The target is RuvA from Mesoaciditogaceae, a subunit of the complex that drives branch migration of Holliday junctions in DNA. The sequence used here may represent only part of the protein.

Target sequence: MIWALRGSIFRKNQNSIILNVHDVMYEIRVSSKEISQITEEEDIVIFIRENVREGEPTELIGFLTEDGQLLYDALTGVNGIGPRNALKMMDFVDLNTLAMAIETKDTHLLSTLPGIGPKMADRMVVELSGKIKPSERSNSKFGEAVETLIALGFARQEAFEAVRRATESGAENFEDVVKAALSSIRKG

The starting design is a minibinder of 68 residues with three helices: SDEERRARRGIVIRQFANALKLLKERGGPEEAEELKEAFLEYVEEGSEEALEKLEKLIEKFMRALAAQ

Predicted starting complex, target first:
Amino acid sequence: MIWALRGSIFRKNQNSIILNVHDVMYEIRVSSKEISQITEEEDIVIFIRENVREGEPTELIGFLTEDGQLLYDALTGVNGIGPRNALKMMDFVDLNTLAMAIETKDTHLLSTLPGIGPKMADRMVVELSGKIKPSERSNSKFGEAVETLIALGFARQEAFEAVRRATESGAENFEDVVKAALSSIRKG
Amino acid sequence: SDEERRARRGIVIRQFANALKLLKERGGPEEAEELKEAFLEYVEEGSEEALEKLEKLIEKFMRALAAQ
Repeated sequence: MIWALRGSIFRKNQNSIILNVHDVMYEIRVSSKEISQITEEEDIVIFIRENVREGEPTELIGFLTEDGQLLYDALTGVNGIGPRNALKMMDFVDLNTLAMAIETKDTHLLSTLPGIGPKMADRMVVELSGKIKPSERSNSKFGEAVETLIALGFARQEAFEAVRRATESGAENFEDVVKAALSSIRKG
Repeated sequence: SDEERRARRGIVIRQFANALKLLKERGGPEEAEELKEAFLEYVEEGSEEALEKLEKLIEKFMRALAAQ
């Protein structure tokens, strides 16, 4: 089973990349969101899942992070969610948000995802309950808070310092860190 | 419960960040500004009413983006 591939980008398409691995060219399907994050200057590591269908060539599905791989596994593990829809859904939700939505039975949020109606949202809660966990390695409220502030338009260094001050003053969960960091910037 | 309330707010904030990023990437600048303003209003007021407005706006934009 191919776990990952390291190589250089030969071509970027809308929904795939062509990765050169020691002169072997692999076509790898990747979410649109992750393709936009790929730079062509350096070798990259792509985490892989093989999509094997009878009578068809094996399709390689790729992820920039192990969390993306875990999110894909969780989504495709639900009856009625296929590889292509899972990749679309990954643009709209990350592993930590999905895990929280399942834990709190937030079918309203789940039904906002592409291809997910109320009945599918109910199924996701049932089938994923107790089986999906936030990533411990990337479950950094610090990093997520910084990215939130950057999305709001703050400079990276400014966002980093504001979040650092918030965590040093005792904010513990993601929500409180973000609110405290924003408060810190607006005062100064 | 207090735990459920905190979890809901956490989800809303995470989805706000994601929705804002998607709107900027996919050509929704007016929608992105509207969403940003609703978030800043929530931060300023801290009210349940402001949170509900933000939550509904996120849902509106996420559904529109998903339908593309």

The site is mostly helical. One side includes the target's Asp91, Phe92, Thr97, Met100 and Thr112, and the other includes Glu144, Thr148, Leu152, Phe174, Glu175 and Arg186. The binder's first helix spans both, its second lies near the target's Leu152 and Arg186, and its third lies near Phe92. Nothing here was measured in an experiment: all structures and effects on binding are computational predictions. Each design is compared with the current lead, which to begin with is the starting design.

What happens when F16K, L65A and A66N are made together? In the binder's first helix, Phe16 rests on the target's Leu152. In the third, Leu65 and Ala66 both touch the target's Phe92, and Ala66 also meets Pro114.

Result: The design scores below the current lead, and the model cannot place it with confidence. Trading nonpolar contacts for charged, smaller or polar side chains probably costs packing, but the three effects cannot be separated.

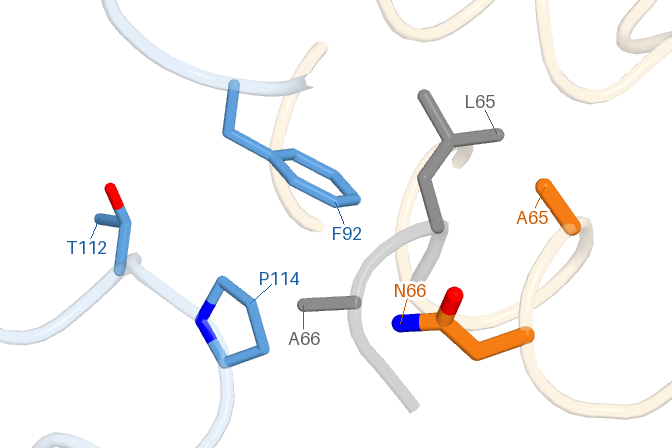
A66N and L65A, laid onto the earlier design's pose near the target's Phe92, Thr112 and Pro114, with old side chains in gray, new ones in orange and target residues in blue. Each close-up shows one of several predicted models, with close polar atoms joined by dashes; the text follows the consensus of the predictions, so the two can differ.

How does the single substitution L22A fare? The binder's Leu22, in the first helix, lies against the target's Asp91 and Phe92.

Result: It is predicted to be damaging, and no reliable binding arrangement emerges. A methyl group is probably too short to cover the aromatic ring as leucine does.

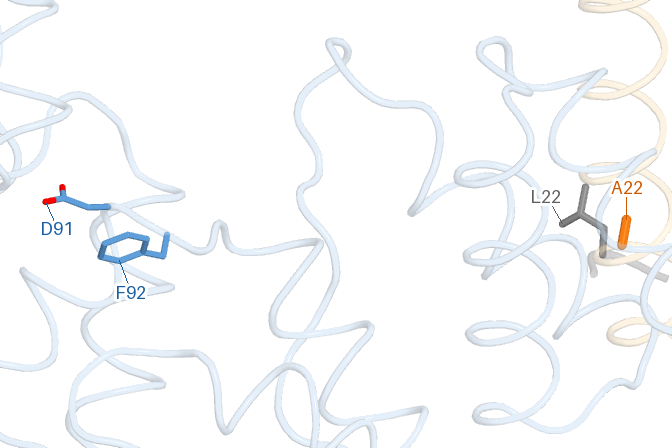
L22A beside the target's Asp91 and Phe92.

What does A66G do on its own? It removes the methyl group with which the binder's third helix touches the target's Phe92 and Pro114.

Result: This design falls below the current lead, with its position on the target uncertain. Glycine offers no side chain for packing and makes a helix more flexible, and either could contribute.

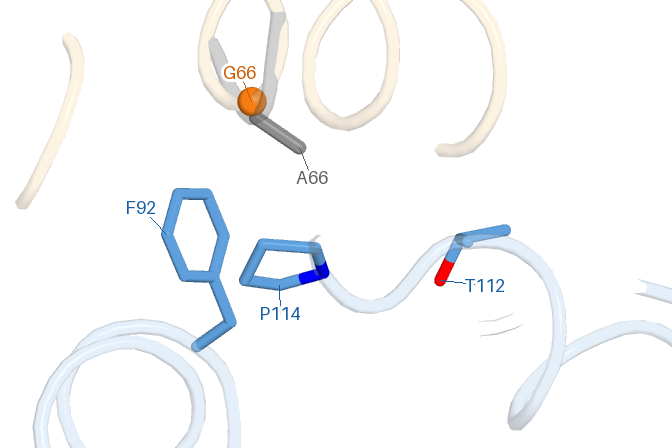
A66G, laid onto the earlier design's pose, with the target's Phe92, Thr112 and Pro114.

What about L22R? This puts a long, positively charged side chain where the binder's leucine meets the target's acidic Asp91 and aromatic Phe92.

Result: The substitution is predicted to be damaging, and there is no dependable model of the complex. Arginine could in principle pair with the aspartate, but compact nonpolar contact with the ring seems to matter more.

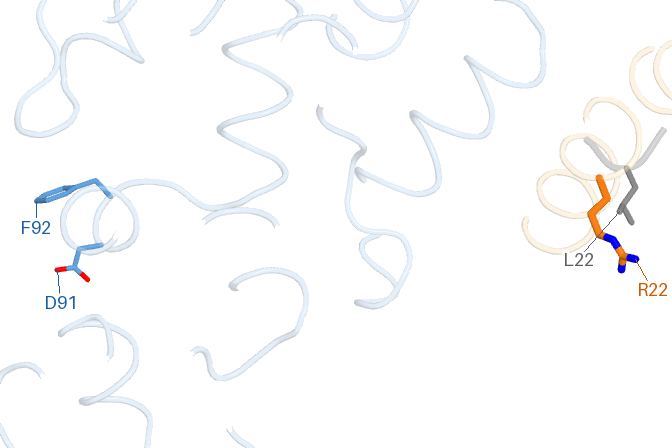
L22R next to the target's Asp91 and Phe92.

How do Q15M, L20F and L65I behave as a group? In the first helix, the binder's Gln15 hydrogen-bonds to the backbone of the target's Phe92 and touches Thr97 and Leu109. The binder's Leu20 rests on the target's Ala151 and Leu152, and its Leu65 on Phe92.

Result: Together they score below the current lead and leave the binder's placement unresolved. Methionine cannot reproduce glutamine's hydrogen bond, phenylalanine is bulkier than leucine, and isoleucine branches closer to the backbone. Any of these might be responsible.

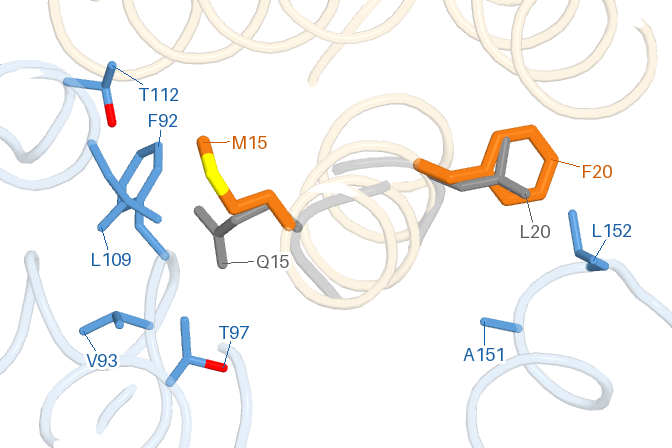
Q15M and L20F among the target's Phe92, Thr97, Leu109, Ala151 and Leu152.

And L22G? Here the binder side chain that touches the target's Asp91 and Phe92 is removed altogether.

Result: The design scores below the current lead, again without a trustworthy docked structure. Alanine, arginine and glycine all do worse than leucine here, which suggests that the position needs a nonpolar side chain long enough to reach the target's Phe92.

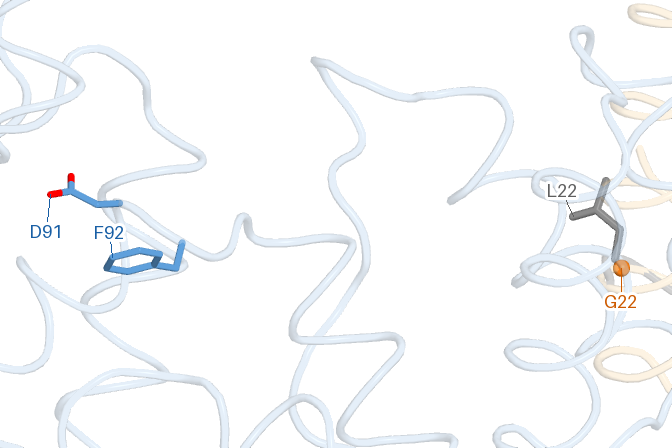
L22G with the target's Asp91 and Phe92.

What follows from combining N18V, F39E and L65E? The binder's Asn18, in the first helix, hydrogen-bonds to the target's Lys33 and to the backbone of Asp91 and Phe92. In the second helix, its Phe39 sits on the target's Leu152 and Leu182, while Leu65 in the third meets Phe92.

Result: The combination is predicted to be severely damaging, and the model finds no convincing fit. Valine has no side-chain hydrogen-bonding groups, and the glutamates bring charge to nonpolar surfaces. Both are plausible costs, although no substitution is tested alone.

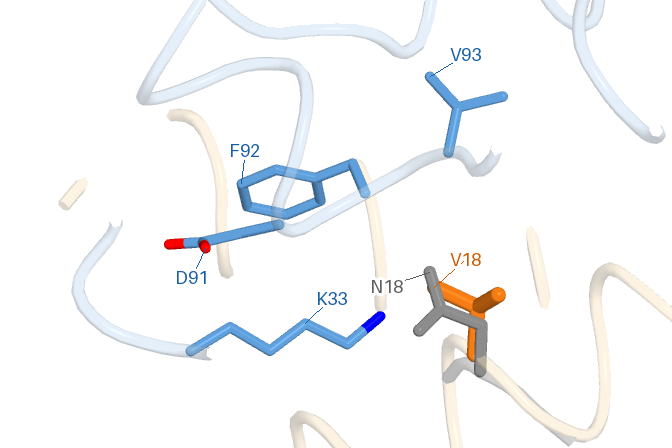
N18V, laid onto the earlier design's pose, near the target's Lys33, Asp91, Phe92 and Val93.

What is the effect of E44D? The binder's Glu44, in the second helix, forms a salt bridge with the target's Arg186, and aspartate carries the same charge on a chain one carbon shorter.

Result: The substitution is predicted to be advantageous, and this design becomes the current lead. Asp44 keeps the salt bridge, so the contacts alone do not explain the gain. Perhaps the shorter side chain has less freedom to lose on pairing.

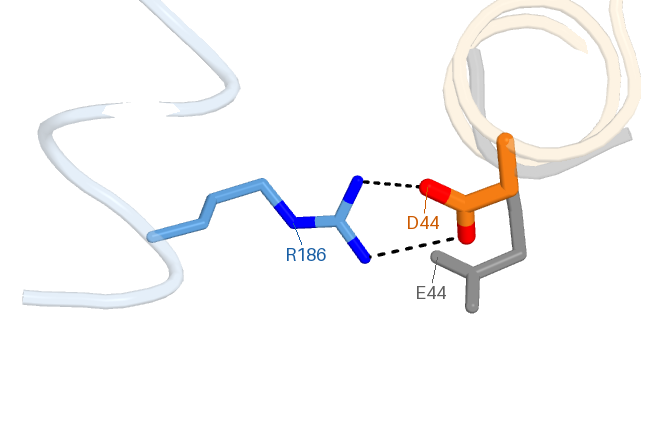
E44D facing the target's Arg186.

With Asp44 carried forward, what does M62N do? The binder's Met62 extends from the third helix onto the target's Phe92.

Result: It scores below the current lead. Asn62 makes no consistent contact with the target, and the losses spread to the binder's first helix: Leu22 leaves the target's Phe92, Asn18 loses its hydrogen bond to that residue's backbone, and Gln15 leaves the target's Thr97. Methionine appears to support a whole cluster of contacts that a short, polar side chain cannot sustain.

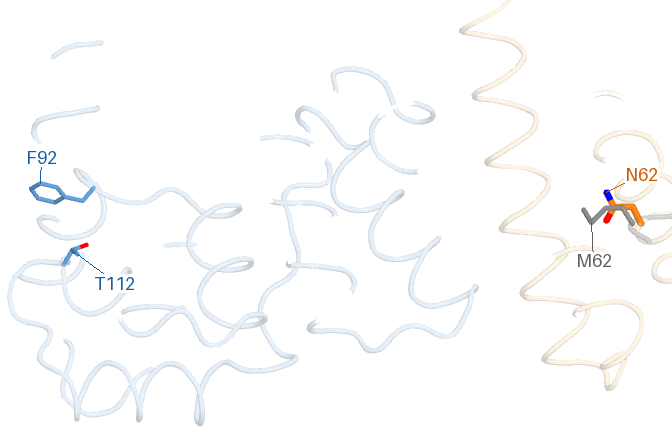
M62N near the target's Phe92 and Thr112.

How does the set R6E, L20Y and K36E compare? Early in the first helix, the binder's Arg6 touches the target's Asn173, and further along its Leu20 meets Ala151 and Leu152. From the second helix, the binder's Lys36 lies against the target's Leu152 and hydrogen-bonds to its backbone.

Result: This design scores far below the current lead, and how it would bind is unclear. Glutamate cannot donate lysine's hydrogen bond to a backbone carbonyl, and it brings negative charge near the target's Glu175 region at position 6. Tyrosine may also be too large. Which matters most is unknown.

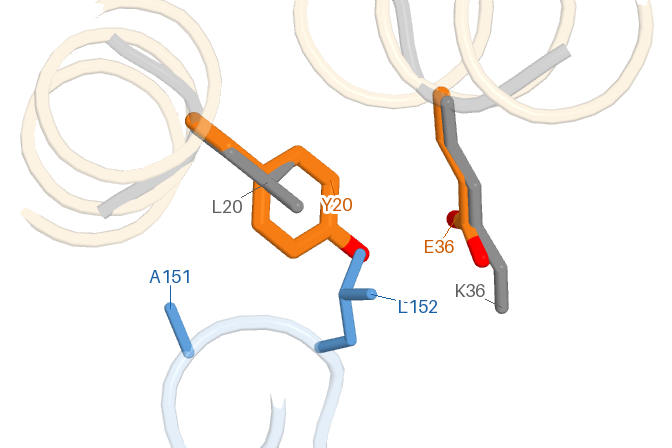
L20Y and K36E around the target's Ala151 and Leu152.

What happens with G10D? The binder's Gly10, in the first helix, only grazes the target's Phe174, and the acidic Glu175 of the target is nearby.

Result: The design scores above the current lead and replaces it. Asp10 rests against the target's Met100 and Phe174, although its charge sits close to the like charge of Glu175. Filling the space with a small side chain, and perhaps steadying the helix, seems to outweigh that repulsion.

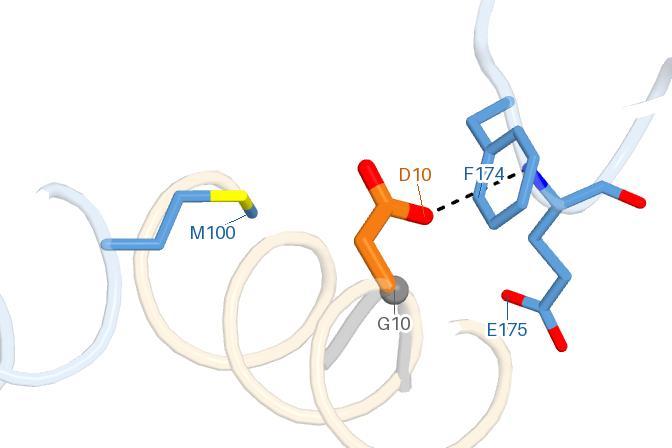
G10D with the target's Met100, Phe174 and Glu175.

On a binder carrying Asp10 and Asp44, what do R14L, L20A and Y42W do together? In the first helix, Arg14 forms a salt bridge with the target's Glu144 and touches Phe174, while Leu20 lies on the target's Ala151 and Leu152. In the second, the binder's Tyr42 now hydrogen-bonds to the target's Glu175.

Result: The set is predicted to be advantageous, and all three substitutions enter the current lead. Leu14 gives up the salt bridge but nestles among the target's Thr97, Met100, Glu144 and Phe174. Ala20 just brushes the target's Ala151, and Trp42 lies along its Glu175 and Lys179. The binder's Ile13 and Phe16 also gain contact with the target's Thr148, and its Leu40 with Leu152. Broader packing probably compensates for the lost polar bonds, though no single substitution can take the credit.

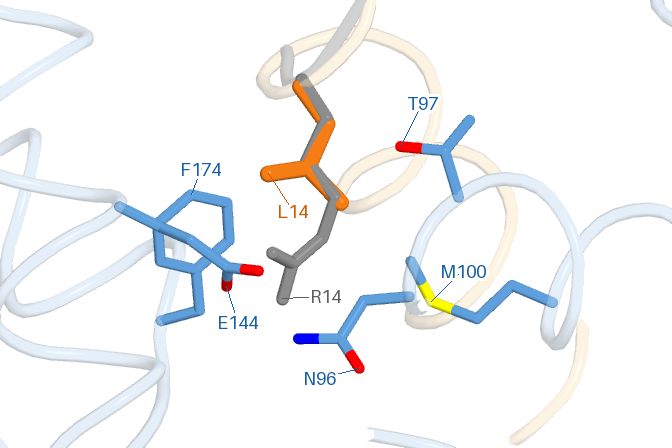
R14L among the target's Thr97, Met100, Glu144 and Phe174.

How does D10F compare with this new lead? It puts an aromatic ring where the binder's Asp10 touches the target's Met100 and Phe174.

Result: The substitution is predicted to be damaging. Phe10 touches the same target residues, and the binder's Ala7 now reaches Met100, but its Lys36 loses the hydrogen bond to the backbone of the target's Leu152. The large ring may shift the binder. Since aspartate also beats glycine, modest size could matter more here than hydrophobicity.

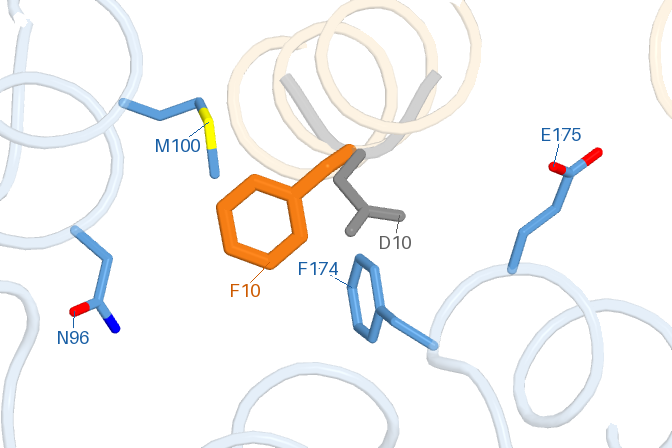
D10F beside the target's Met100, Phe174 and Glu175.

What does A17L change? The binder's Ala17, midway along the first helix, sits against the target's Thr148.

Result: This design scores below the current lead. Leu17 meets the target's Glu147 instead of Thr148, and the binder's Ile13 also loses Thr148, although its Phe39 gains the target's Val178. The space may be too tight for leucine.

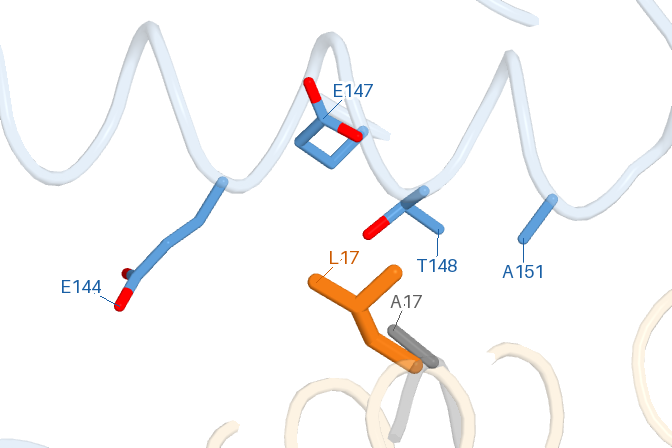
A17L near the target's Glu144, Glu147, Thr148 and Ala151.

What about F16L, which exchanges one nonpolar side chain for another? In the current lead, the binder's Phe16 spreads over the target's Thr148, Ala151 and Leu152.

Result: The substitution is predicted to be strongly damaging. Of those target residues, Leu16 reaches only Leu152. The binder's Ile13 loses the target's Thr148, and its Leu40 loses Leu152. New contacts form, from the binder's Glu25, Lys36 and Phe39 to the target's Ser36, Phe154 and Val178 respectively, but do not make up the difference. The broad ring probably sets how the binder sits on this target helix.

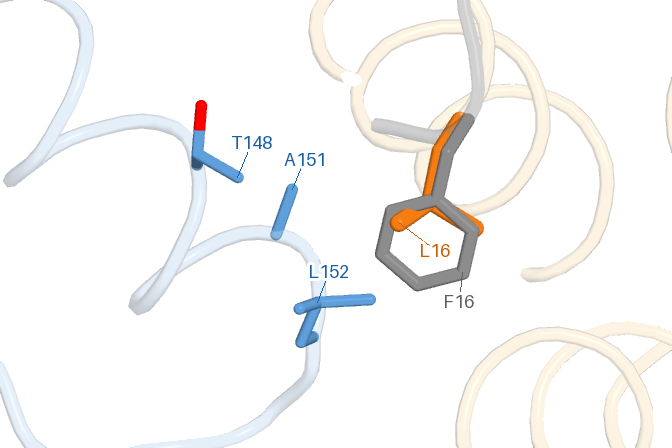
F16L against the target's Thr148, Ala151 and Leu152.

How does A17V fare? It places a short, branched side chain where the binder's alanine touches the target's Thr148.

Result: The design scores below the current lead. Val17 touches the target's Glu147, Thr148 and Ala151, and the binder's Glu25 gains a hydrogen bond to the target's Ser36. However, the binder's Asn18 loses its bond to the backbone of the target's Asp91. As with leucine, extra bulk seems to disturb neighbouring contacts, and valine is also less suited to a helix than alanine.

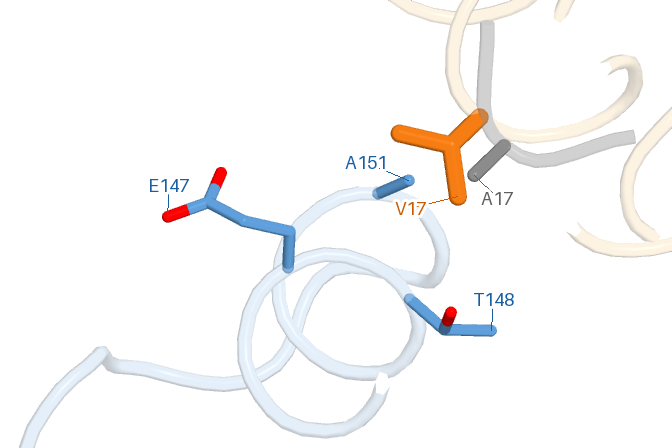
A17V with the target's Glu147, Thr148 and Ala151.

The best design overall carries G10D, R14L, L20A, Y42W and E44D. It scores far above the starting design, and its interface is predicted with confidence.

Final sequence: SDEERRARRDIVILQFANAAKLLKERGGPEEAEELKEAFLEWVDEGSEEALEKLEKLIEKFMRALAAQ

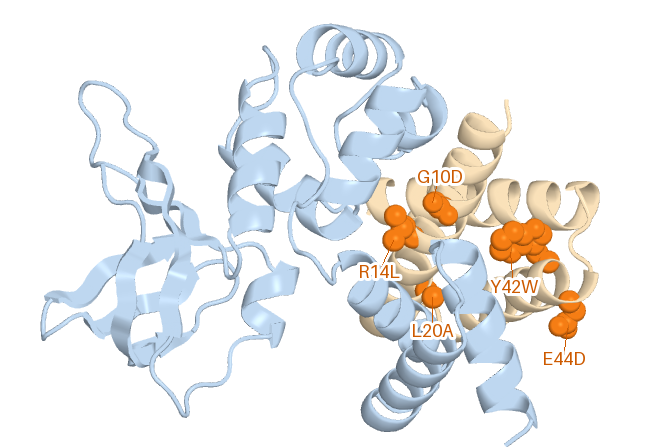
The whole final complex, with the target in pale blue, the binder in pale orange and the side chains that differ from the start as orange spheres.

What, then, does this target want from a binder? The predictions favor nonpolar cover on two patches. Around the target's Phe92, they favor keeping the binder's Leu22, Met62 and Ala66, with Leu65 alongside and Asn18 bonding to the target backbone, although those last two are changed only in combinations. On the target's Thr148, Ala151 and Leu152, they favor an aromatic ring at binder position 16 and a small alanine at 17, with Phe39 and Lys36 nearby in the best model.

Near the target's Met100 and Phe174, the predictions favor aspartate over glycine or phenylalanine at binder position 10. The binder's Leu14, Ala20 and Trp42 are supported as a set, and aspartate at 44 is the preferred partner for the target's Arg186. The changes they disfavor are shrinking or adding polarity to the side chains around the target's Phe92, replacing the ring at binder position 16, enlarging position 17 and putting a bulky ring at position 10.